# Reshaping a nanobody against enoyl-CoA hydratase

The target is an enoyl-CoA hydratase from Alphaproteobacteria, and the binder is a 115-residue nanobody. Every structure and outcome here is a computed prediction, untested by experiment.

Target sequence: MANFVRTVLEERPEGKVARVAIDNQRKLNTLNSRVIGELNDTLASLDDDKDIAVLVLTGAGEKSFVGGADISEMVGLDPATARTFITNMHHACRRARFFHAPVIARVNGFSLGAGMELAAACDLVIACKSAQFSMPEVRVGIPSVIDAALLPRILGFNLARDLVLTGRSLSAQEAFDAGLVQRLAEDDALDAEVEKAVDEILEGGRTAMAIQKQLCNDWENNSLRDGIQLGIDAFSRSYESDEPQRMMEKFLNRPR

Starting nanobody: EVQLVESGGGLVQTGDSLRLSCAASGSNISNLVVAWFRQAPGKQRELVARVVTADRTQYADFAKVRFTISRDTAKQTVYLQMSSLRPEDTAVYYCAVLKNGEYYWGQGTQVTVSS

In silico complex, binder last:
Amino acid sequence: MANFVRTVLEERPEGKVARVAIDNQRKLNTLNSRVIGELNDTLASLDDDKDIAVLVLTGAGEKSFVGGADISEMVGLDPATARTFITNMHHACRRARFFHAPVIARVNGFSLGAGMELAAACDLVIACKSAQFSMPEVRVGIPSVIDAALLPRILGFNLARDLVLTGRSLSAQEAFDAGLVQRLAEDDALDAEVEKAVDEILEGGRTAMAIQKQLCNDWENNSLRDGIQLGIDAFSRSYESDEPQRMMEKFLNRPR
Amino acid sequence: EVQLVESGGGLVQTGDSLRLSCAASGSNISNLVVAWFRQAPGKQRELVARVVTADRTQYADFAKVRFTISRDTAKQTVYLQMSSLRPEDTAVYYCAVLKNGEYYWGQGTQVTVSS
Repeated sequence: MANFVRTVLEERPEGKVARVAIDNQRKLNTLNSRVIGELNDTLASLDDDKDIAVLVLTGAGEKSFVGGADISEMVGLDPATARTFITNMHHACRRARFFHAPVIARVNGFSLGAGMELAAACDLVIACKSAQFSMPEVRVGIPSVIDAALLPRILGFNLARDLVLTGRSLSAQEAFDAGLVQRLAEDDALDAEVEKAVDEILEGGRTAMAIQKQLCNDWENNSLRDGIQLGIDAFSRSYESDEPQRMMEKFLNRPR
Repeated sequence: EVQLVESGGGLVQTGDSLRLSCAASGSNISNLVVAWFRQAPGKQRELVARVVTADRTQYADFAKVRFTISRDTAKQTVYLQMSSLRPEDTAVYYCAVLKNGEYYWGQGTQVTVSS
């Protein structure tokens, strides 16, 4: 059986770096049910490995991150199978968003439809300058749904409406200016920029990082007042291990 | 596709220096992450040194003082200068670059350090 999702685990002193590539290059890394299933299984399995300190998600090759859902499969759906199909797509986005460690979207090209949603579900989006983003679902007679709902929170209400109603493309520079992309790189320097972010994440405490990501997710779903209280509780919880003391002592003892 | 060919390994004595070279072809490595790894018998491959960006270079703890990684972009070559070699540095040394989100590896060059 073909393997559409490839994983490499890199051992580092600070923990593992998981490198996950979606490889359906002949079809611009589009997501059919088999690819979605493999991605879900891979992310679930990796989430069980608590030694993973950061996950990098990308598309194989040089042309595409994820070119969207597979239209050849979608044309055959009915209301019931459409519900199943899109629910499994959402699960993949959800697994990235709630993965126990930071997830970096390494956007190496086209990030269209489900691809833009998957990138938006990651903690950091780092893109090459040739990358393009769009939500073109209306142009094939379906709405932009599921994790497209993240876009108003990231881009603001009116830009999100523009993208889902027109299906137009957003350049990597426009996506950076709008806040979807946190870091831009020249096409041949994308991996260097991603590795910079990986190194910065690995410099953080492992327990502190997991608590911080959970808190970021909590902020999205709670009022400002409740988010502040959740942070107070999270700060107290971080001291249940000795990580704060160990890392603060390391900082205080650094060469001057 | 990128190809990497290591050279400069060999048998040396404790305290000696060696310079490993890695010739790259098939891709421009000037902006890529470049690295040296090593693997001793019965052990897992471990990072020795890595150039991430022009201003970010990383060394394993055992390499910080004794080894220097560098890159010659005109020659498309990566170097590892090793000094004060010890028997525990005995390993196969691999050149690597990170391209398209994946490490590409050379064939390795053996370094053996005798007492």

Numbering runs sequentially along each chain, without an antibody scheme. The nanobody's CDR loops sit against an acidic target helix. In CDR1, Asn31 hydrogen-bonds to target Asp188, just before that helix. In CDR2, Arg50 forms salt bridges with target Glu195 and Asp199, while the CDR3 backbone hydrogen-bonds to target Asp191. Each candidate modifies the incumbent, the best design so far, and is compared with it.

1. What comes of serine in place of Thr53 and tyrosine in place of Arg56 in CDR2, with phenylalanine in place of Tyr103 in CDR3? Result: Predicted affinity increases, making this the incumbent. Position 56 trades a salt bridge with target Glu203 for packing against Lys196 and Asp199 and a hydrogen bond to the latter. Phe103 settles against target Glu10 and Arg19, which tyrosine only grazed, while Ser53 largely lets go of Lys196. Better ring packing may explain the gain, though no substitution is tested alone.

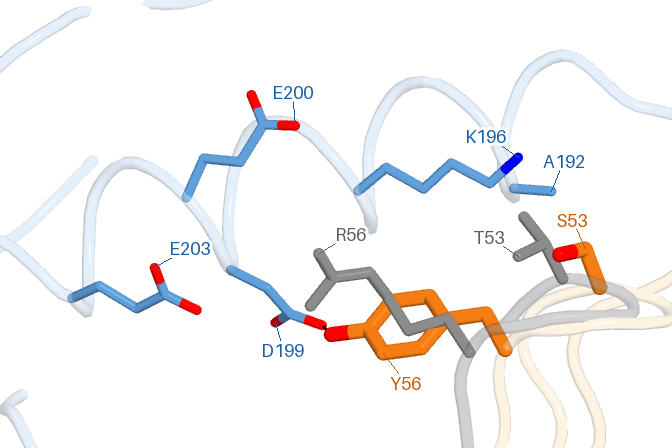
Tyrosine for Arg56 and serine for Thr53 near target Lys196, Asp199 and Glu203, with old side chains gray, new ones orange and target residues blue. Each close-up shows one of several predicted models, with close polar atoms joined by dashes; the description keeps to bonds found in a majority of the models.

2. How about lysine in place of Leu32 and isoleucine in place of Val33 in CDR1, plus glutamine in place of Phe103? Result: Predicted affinity is much lower. Lys32 finds no steady partner, Ile33 shifts from target Ala192 to Asp191 and Glu195, and Gln103 loses the ring's packing. Nanobody Asn31 also loses hold of target Asp188, so the damage may be shared.

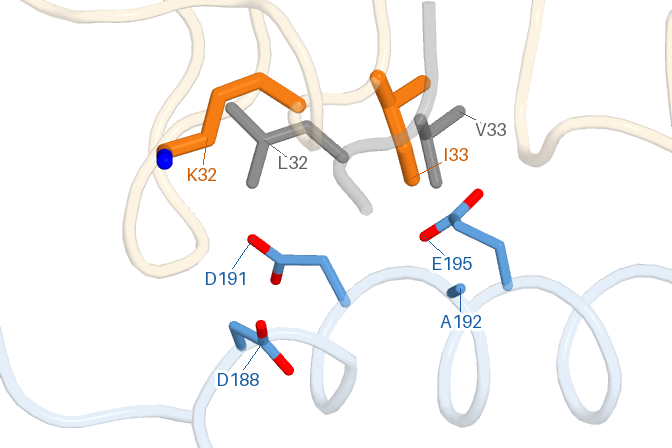
Isoleucine for Val33 and lysine for Leu32, with target Asp188, Asp191, Ala192 and Glu195.

3. What happens with arginine in place of Tyr56 and, in CDR3, leucine in place of Asn100 and arginine in place of Gly101? Result: The combination is predicted to weaken binding greatly. Arg56 forms salt bridges with target Asp199 and Glu203, but Leu100 cannot keep asparagine's hydrogen bond to Glu62. Arg101 lies against target Thr58 and Arg106, and its bulk may displace the loop: nanobody Glu102 loses its salt bridge with target Arg6, and Phe103 its packing.

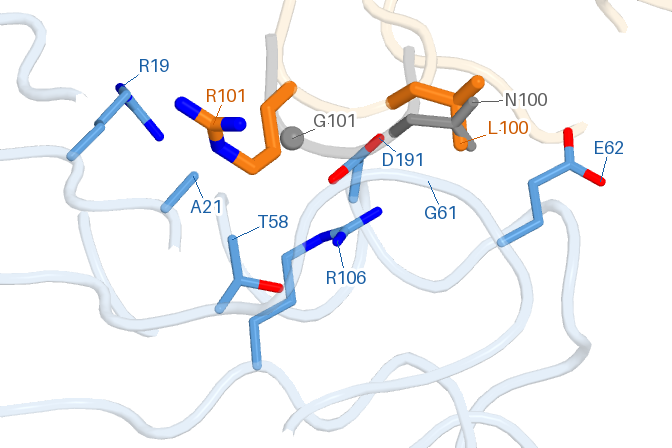
Arginine for Gly101 and leucine for Asn100, with target Thr58, Glu62, Arg106 and Asp191.

4. What about glutamate in place of Leu32, lysine in place of Asn100 and leucine in place of Phe103? Result: Predicted affinity decreases sharply. Lys100 gains a salt bridge with target Glu62, but Glu32 makes no lasting contact and Leu103 shifts from target Arg19 toward Val8. The hydrogen bond from nanobody Asn31 disappears again, perhaps because a charge next door unsettles CDR1.

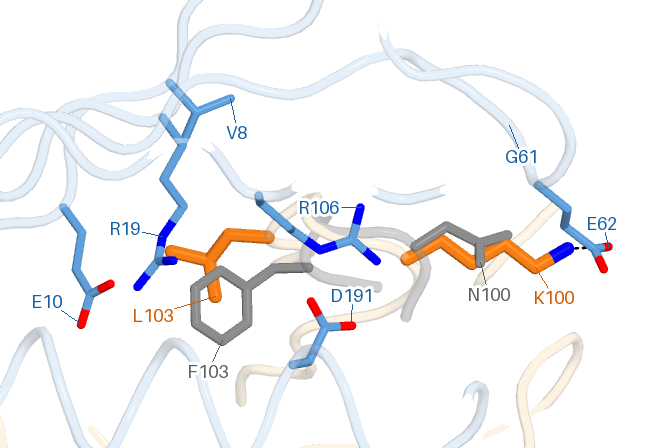
Lysine for Asn100 and leucine for Phe103, with target Val8, Glu10, Arg19 and Glu62.

5. How does the nanobody fare with valine in place of Leu32, leucine in place of Arg50 and glycine in place of Glu102? Result: These substitutions are predicted to destabilize the complex severely, and no reliable pose emerges. A likely cause is the removal of salt bridges, from Arg50 to target Glu195 and Asp199 and from Glu102 to target Arg6.

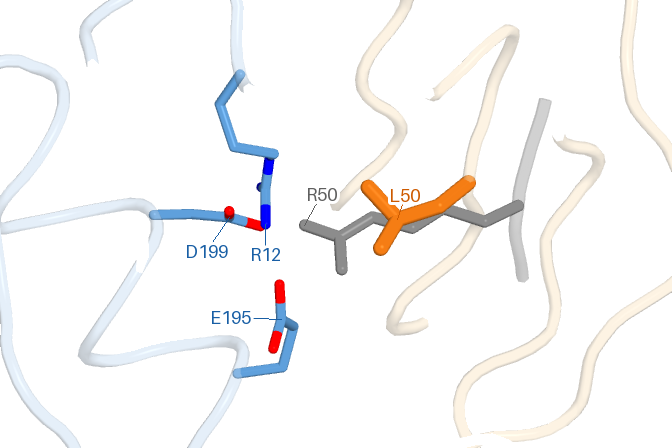
Leucine for Arg50, with target Arg12, Glu195 and Asp199.

6. What follows from glutamine in place of Val52 in CDR2, with lysine in place of Leu98 and threonine in place of Asn100 in CDR3? Result: Predicted affinity falls steeply, and the binding position becomes uncertain. In the incumbent, Val52 rests on target Ala192 and Leu98 on Asp191 and Glu195. Longer polar side chains may fit these spots poorly.

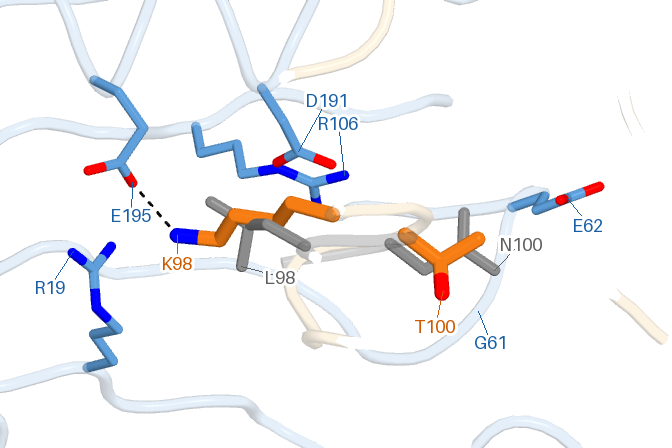
Threonine for Asn100 and lysine for Leu98, with target Glu62, Asp191 and Glu195.

7. What does tyrosine in place of Leu98 do alone? Result: It is predicted to weaken binding substantially. Tyrosine keeps leucine's contacts with target Asp191 and Glu195 and adds packing and a hydrogen bond with Arg19, which nanobody Phe103 no longer leans on. The ring may be too bulky here, though the contacts do not explain so large a drop.

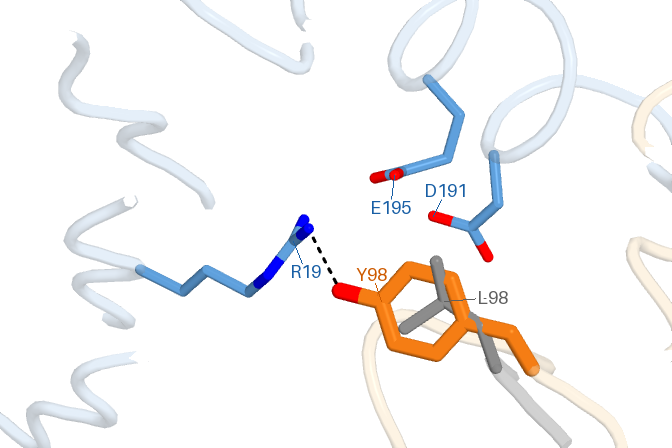
Tyrosine for Leu98, with target Arg19, Asp191 and Glu195.

8. What is the effect of tyrosine in place of Arg50, arginine in place of Gly101 and tyrosine in place of Phe103? Result: Predicted affinity is far lower, with no dependable pose. Neutral tyrosine cannot replace Arg50's salt bridges to the target helix, and arginine again adds bulk at 101. Either could be responsible.

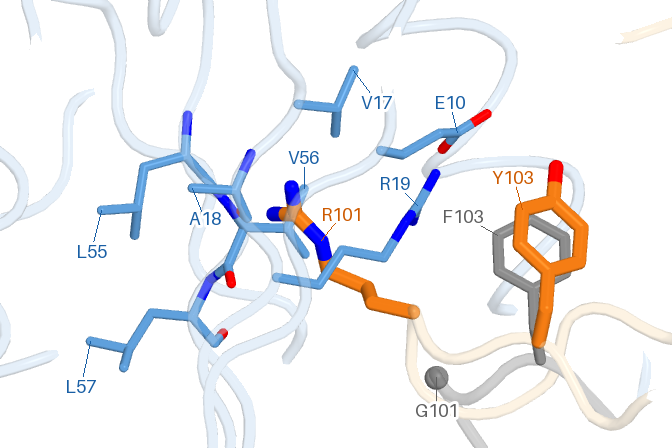
Arginine for Gly101 and tyrosine for Phe103, laid onto the incumbent's pose near target Glu10 and Arg19.

9. How do isoleucine in place of Val52, glutamate in place of Tyr56 and phenylalanine in place of Leu98 perform? Result: Together they are predicted to destabilize the complex markedly. Ile52 adds contact with target Lys196, but Glu56 replaces a hydrogen bond to Asp199 with a probably repulsive pairing of negative charges. Phe98 reaches target Arg19, as tyrosine did, and nanobody Phe103 loses its packing.

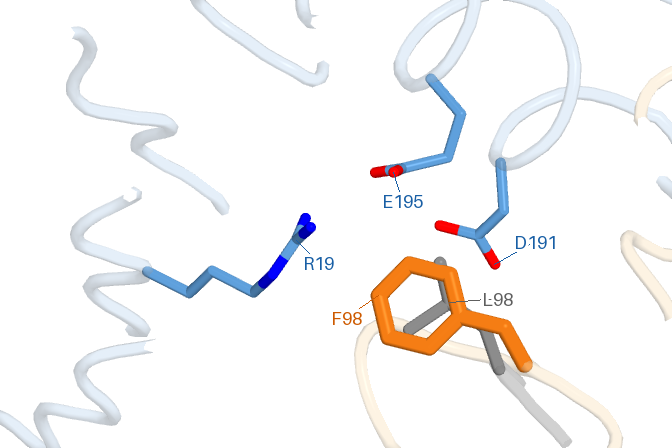
Phenylalanine for Leu98, with target Arg19, Asp191 and Glu195.

10. What about proline in place of Gly101? Result: This substitution is predicted to strengthen binding and enters the incumbent. Proline has no backbone NH, and glycine's hydrogen bond to target Asp191 goes. Instead, the ring nestles against Arg19 and Ala21 on a target strand, and nanobody Leu98 takes over contact with Arg19 from Phe103. A compact, rigid residue may both fill this space and steady CDR3.

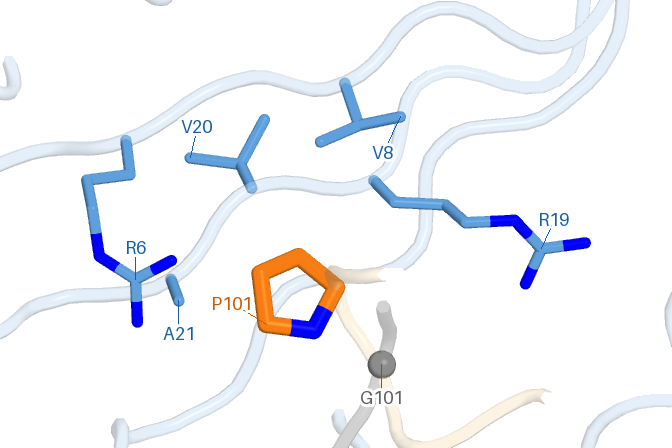
Proline for Gly101 near target Arg19 and Ala21, with the old binder laid onto the new pose.

11. What happens with leucine in place of Asn31? Result: Predicted affinity decreases. Leucine still touches target Asp188 and Ala189 but cannot hydrogen-bond to the aspartate, which suggests that asparagine's amide matters beyond filling space.

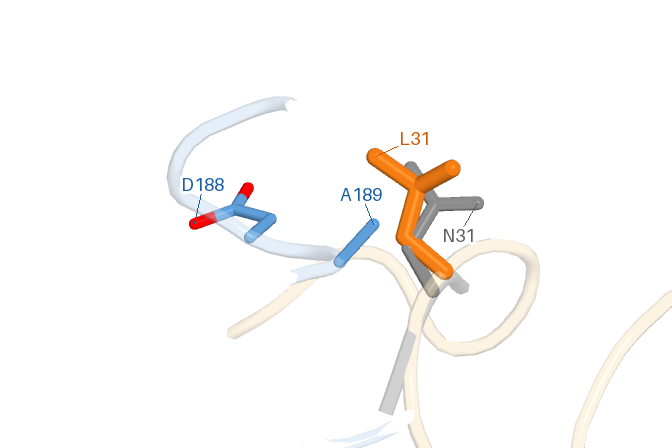
Leucine for Asn31, with target Asp188 and Ala189.

12. What comes of alanine in place of Val33, phenylalanine in place of Tyr56 and lysine in place of Leu98? Result: Predicted affinity drops heavily, leaving no trustworthy pose. Alanine offers less surface to target Asp191, Ala192 and Glu195, phenylalanine lacks a hydroxyl for Asp199, and lysine would put positive charge near Arg19. Their shares cannot be separated.

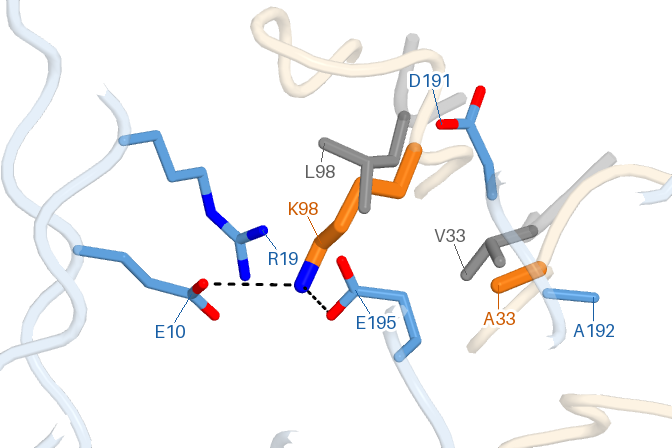
Lysine for Leu98 and alanine for Val33, with target Arg19, Asp191, Ala192 and Glu195.

13. How about phenylalanine in place of Val52, histidine in place of Tyr56 and, in CDR3, aspartate in place of Lys99? Result: Binding is predicted to be far weaker, and the pose is unresolved. Phe52 may crowd target Ala192, His56 may miss Asp199, and Asp99 would bring negative charge near Glu62 and Asp191, which lysine only brushed.

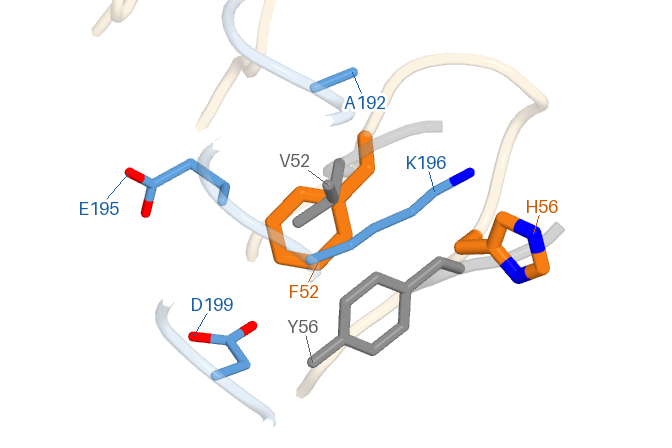
Phenylalanine for Val52 and histidine for Tyr56, laid onto the incumbent's pose near target Ala192, Lys196 and Asp199.

14. What follows from alanine in place of Leu32, threonine in place of Gln58 in CDR2 and tyrosine in place of Phe103? Result: Predicted affinity is higher, and this candidate becomes the incumbent. Nanobody positions 32 and 58 remain only loosely in touch with the target. Tyr103 keeps the ring against target Glu10 and adds a hydrogen bond to it that the starting tyrosine lacked, a plausible but unproven source of the gain.

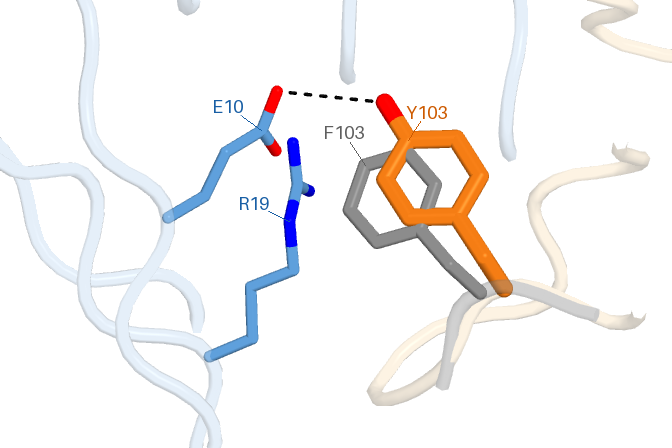
Tyrosine for Phe103, with target Glu10 and Arg19.

Candidate 14 is the best design, with a confidently modelled interface and much higher predicted affinity than the start. It carries forward Ala32, Ser53, Tyr56, Thr58 and Pro101, with Tyr103 restored.

Final nanobody: EVQLVESGGGLVQTGDSLRLSCAASGSNISNAVVAWFRQAPGKQRELVARVVSADYTTYADFAKVRFTISRDTAKQTVYLQMSSLRPEDTAVYYCAVLKNPEYYWGQGTQVTVSS

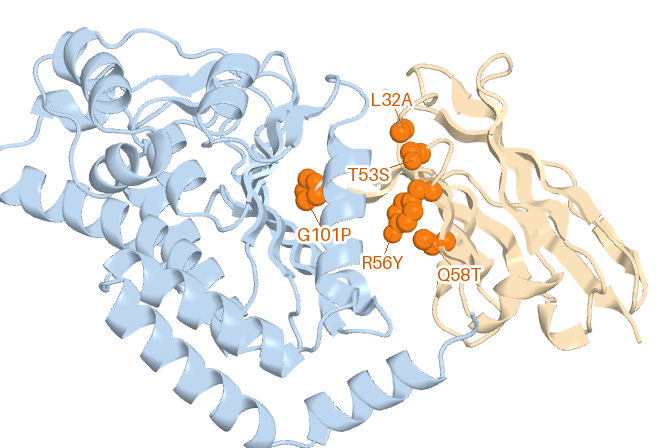
The final complex, with the target pale blue, the binder pale orange and side chains that differ from the start as orange spheres.

Along the target's helix and the loop before it, the predictions favor a hydrogen-bonding side chain at nanobody position 31 for Asp188, arginine at 50 for Glu195 and Asp199, and tyrosine at 56 for Lys196 and Asp199. Modest aliphatic residues at 33, 52 and 98 supply the packing.

In CDR3, they favor proline at 101 against target Arg19 and Ala21, flanked by polar partners: Lys99 for target Glu62, Asn100 for Arg19 and Asp191, Glu102 for Arg6, and Tyr103 for Glu10.

Single substitutions argue against a bulky ring at 98 and against losing the hydrogen bond at 31. Combined ones suggest, less firmly, keeping Arg50 and avoiding charge at 32 or 98, an acid at 56 and arginine at 101. On this highly charged surface, an extra salt bridge does not ensure higher predicted affinity.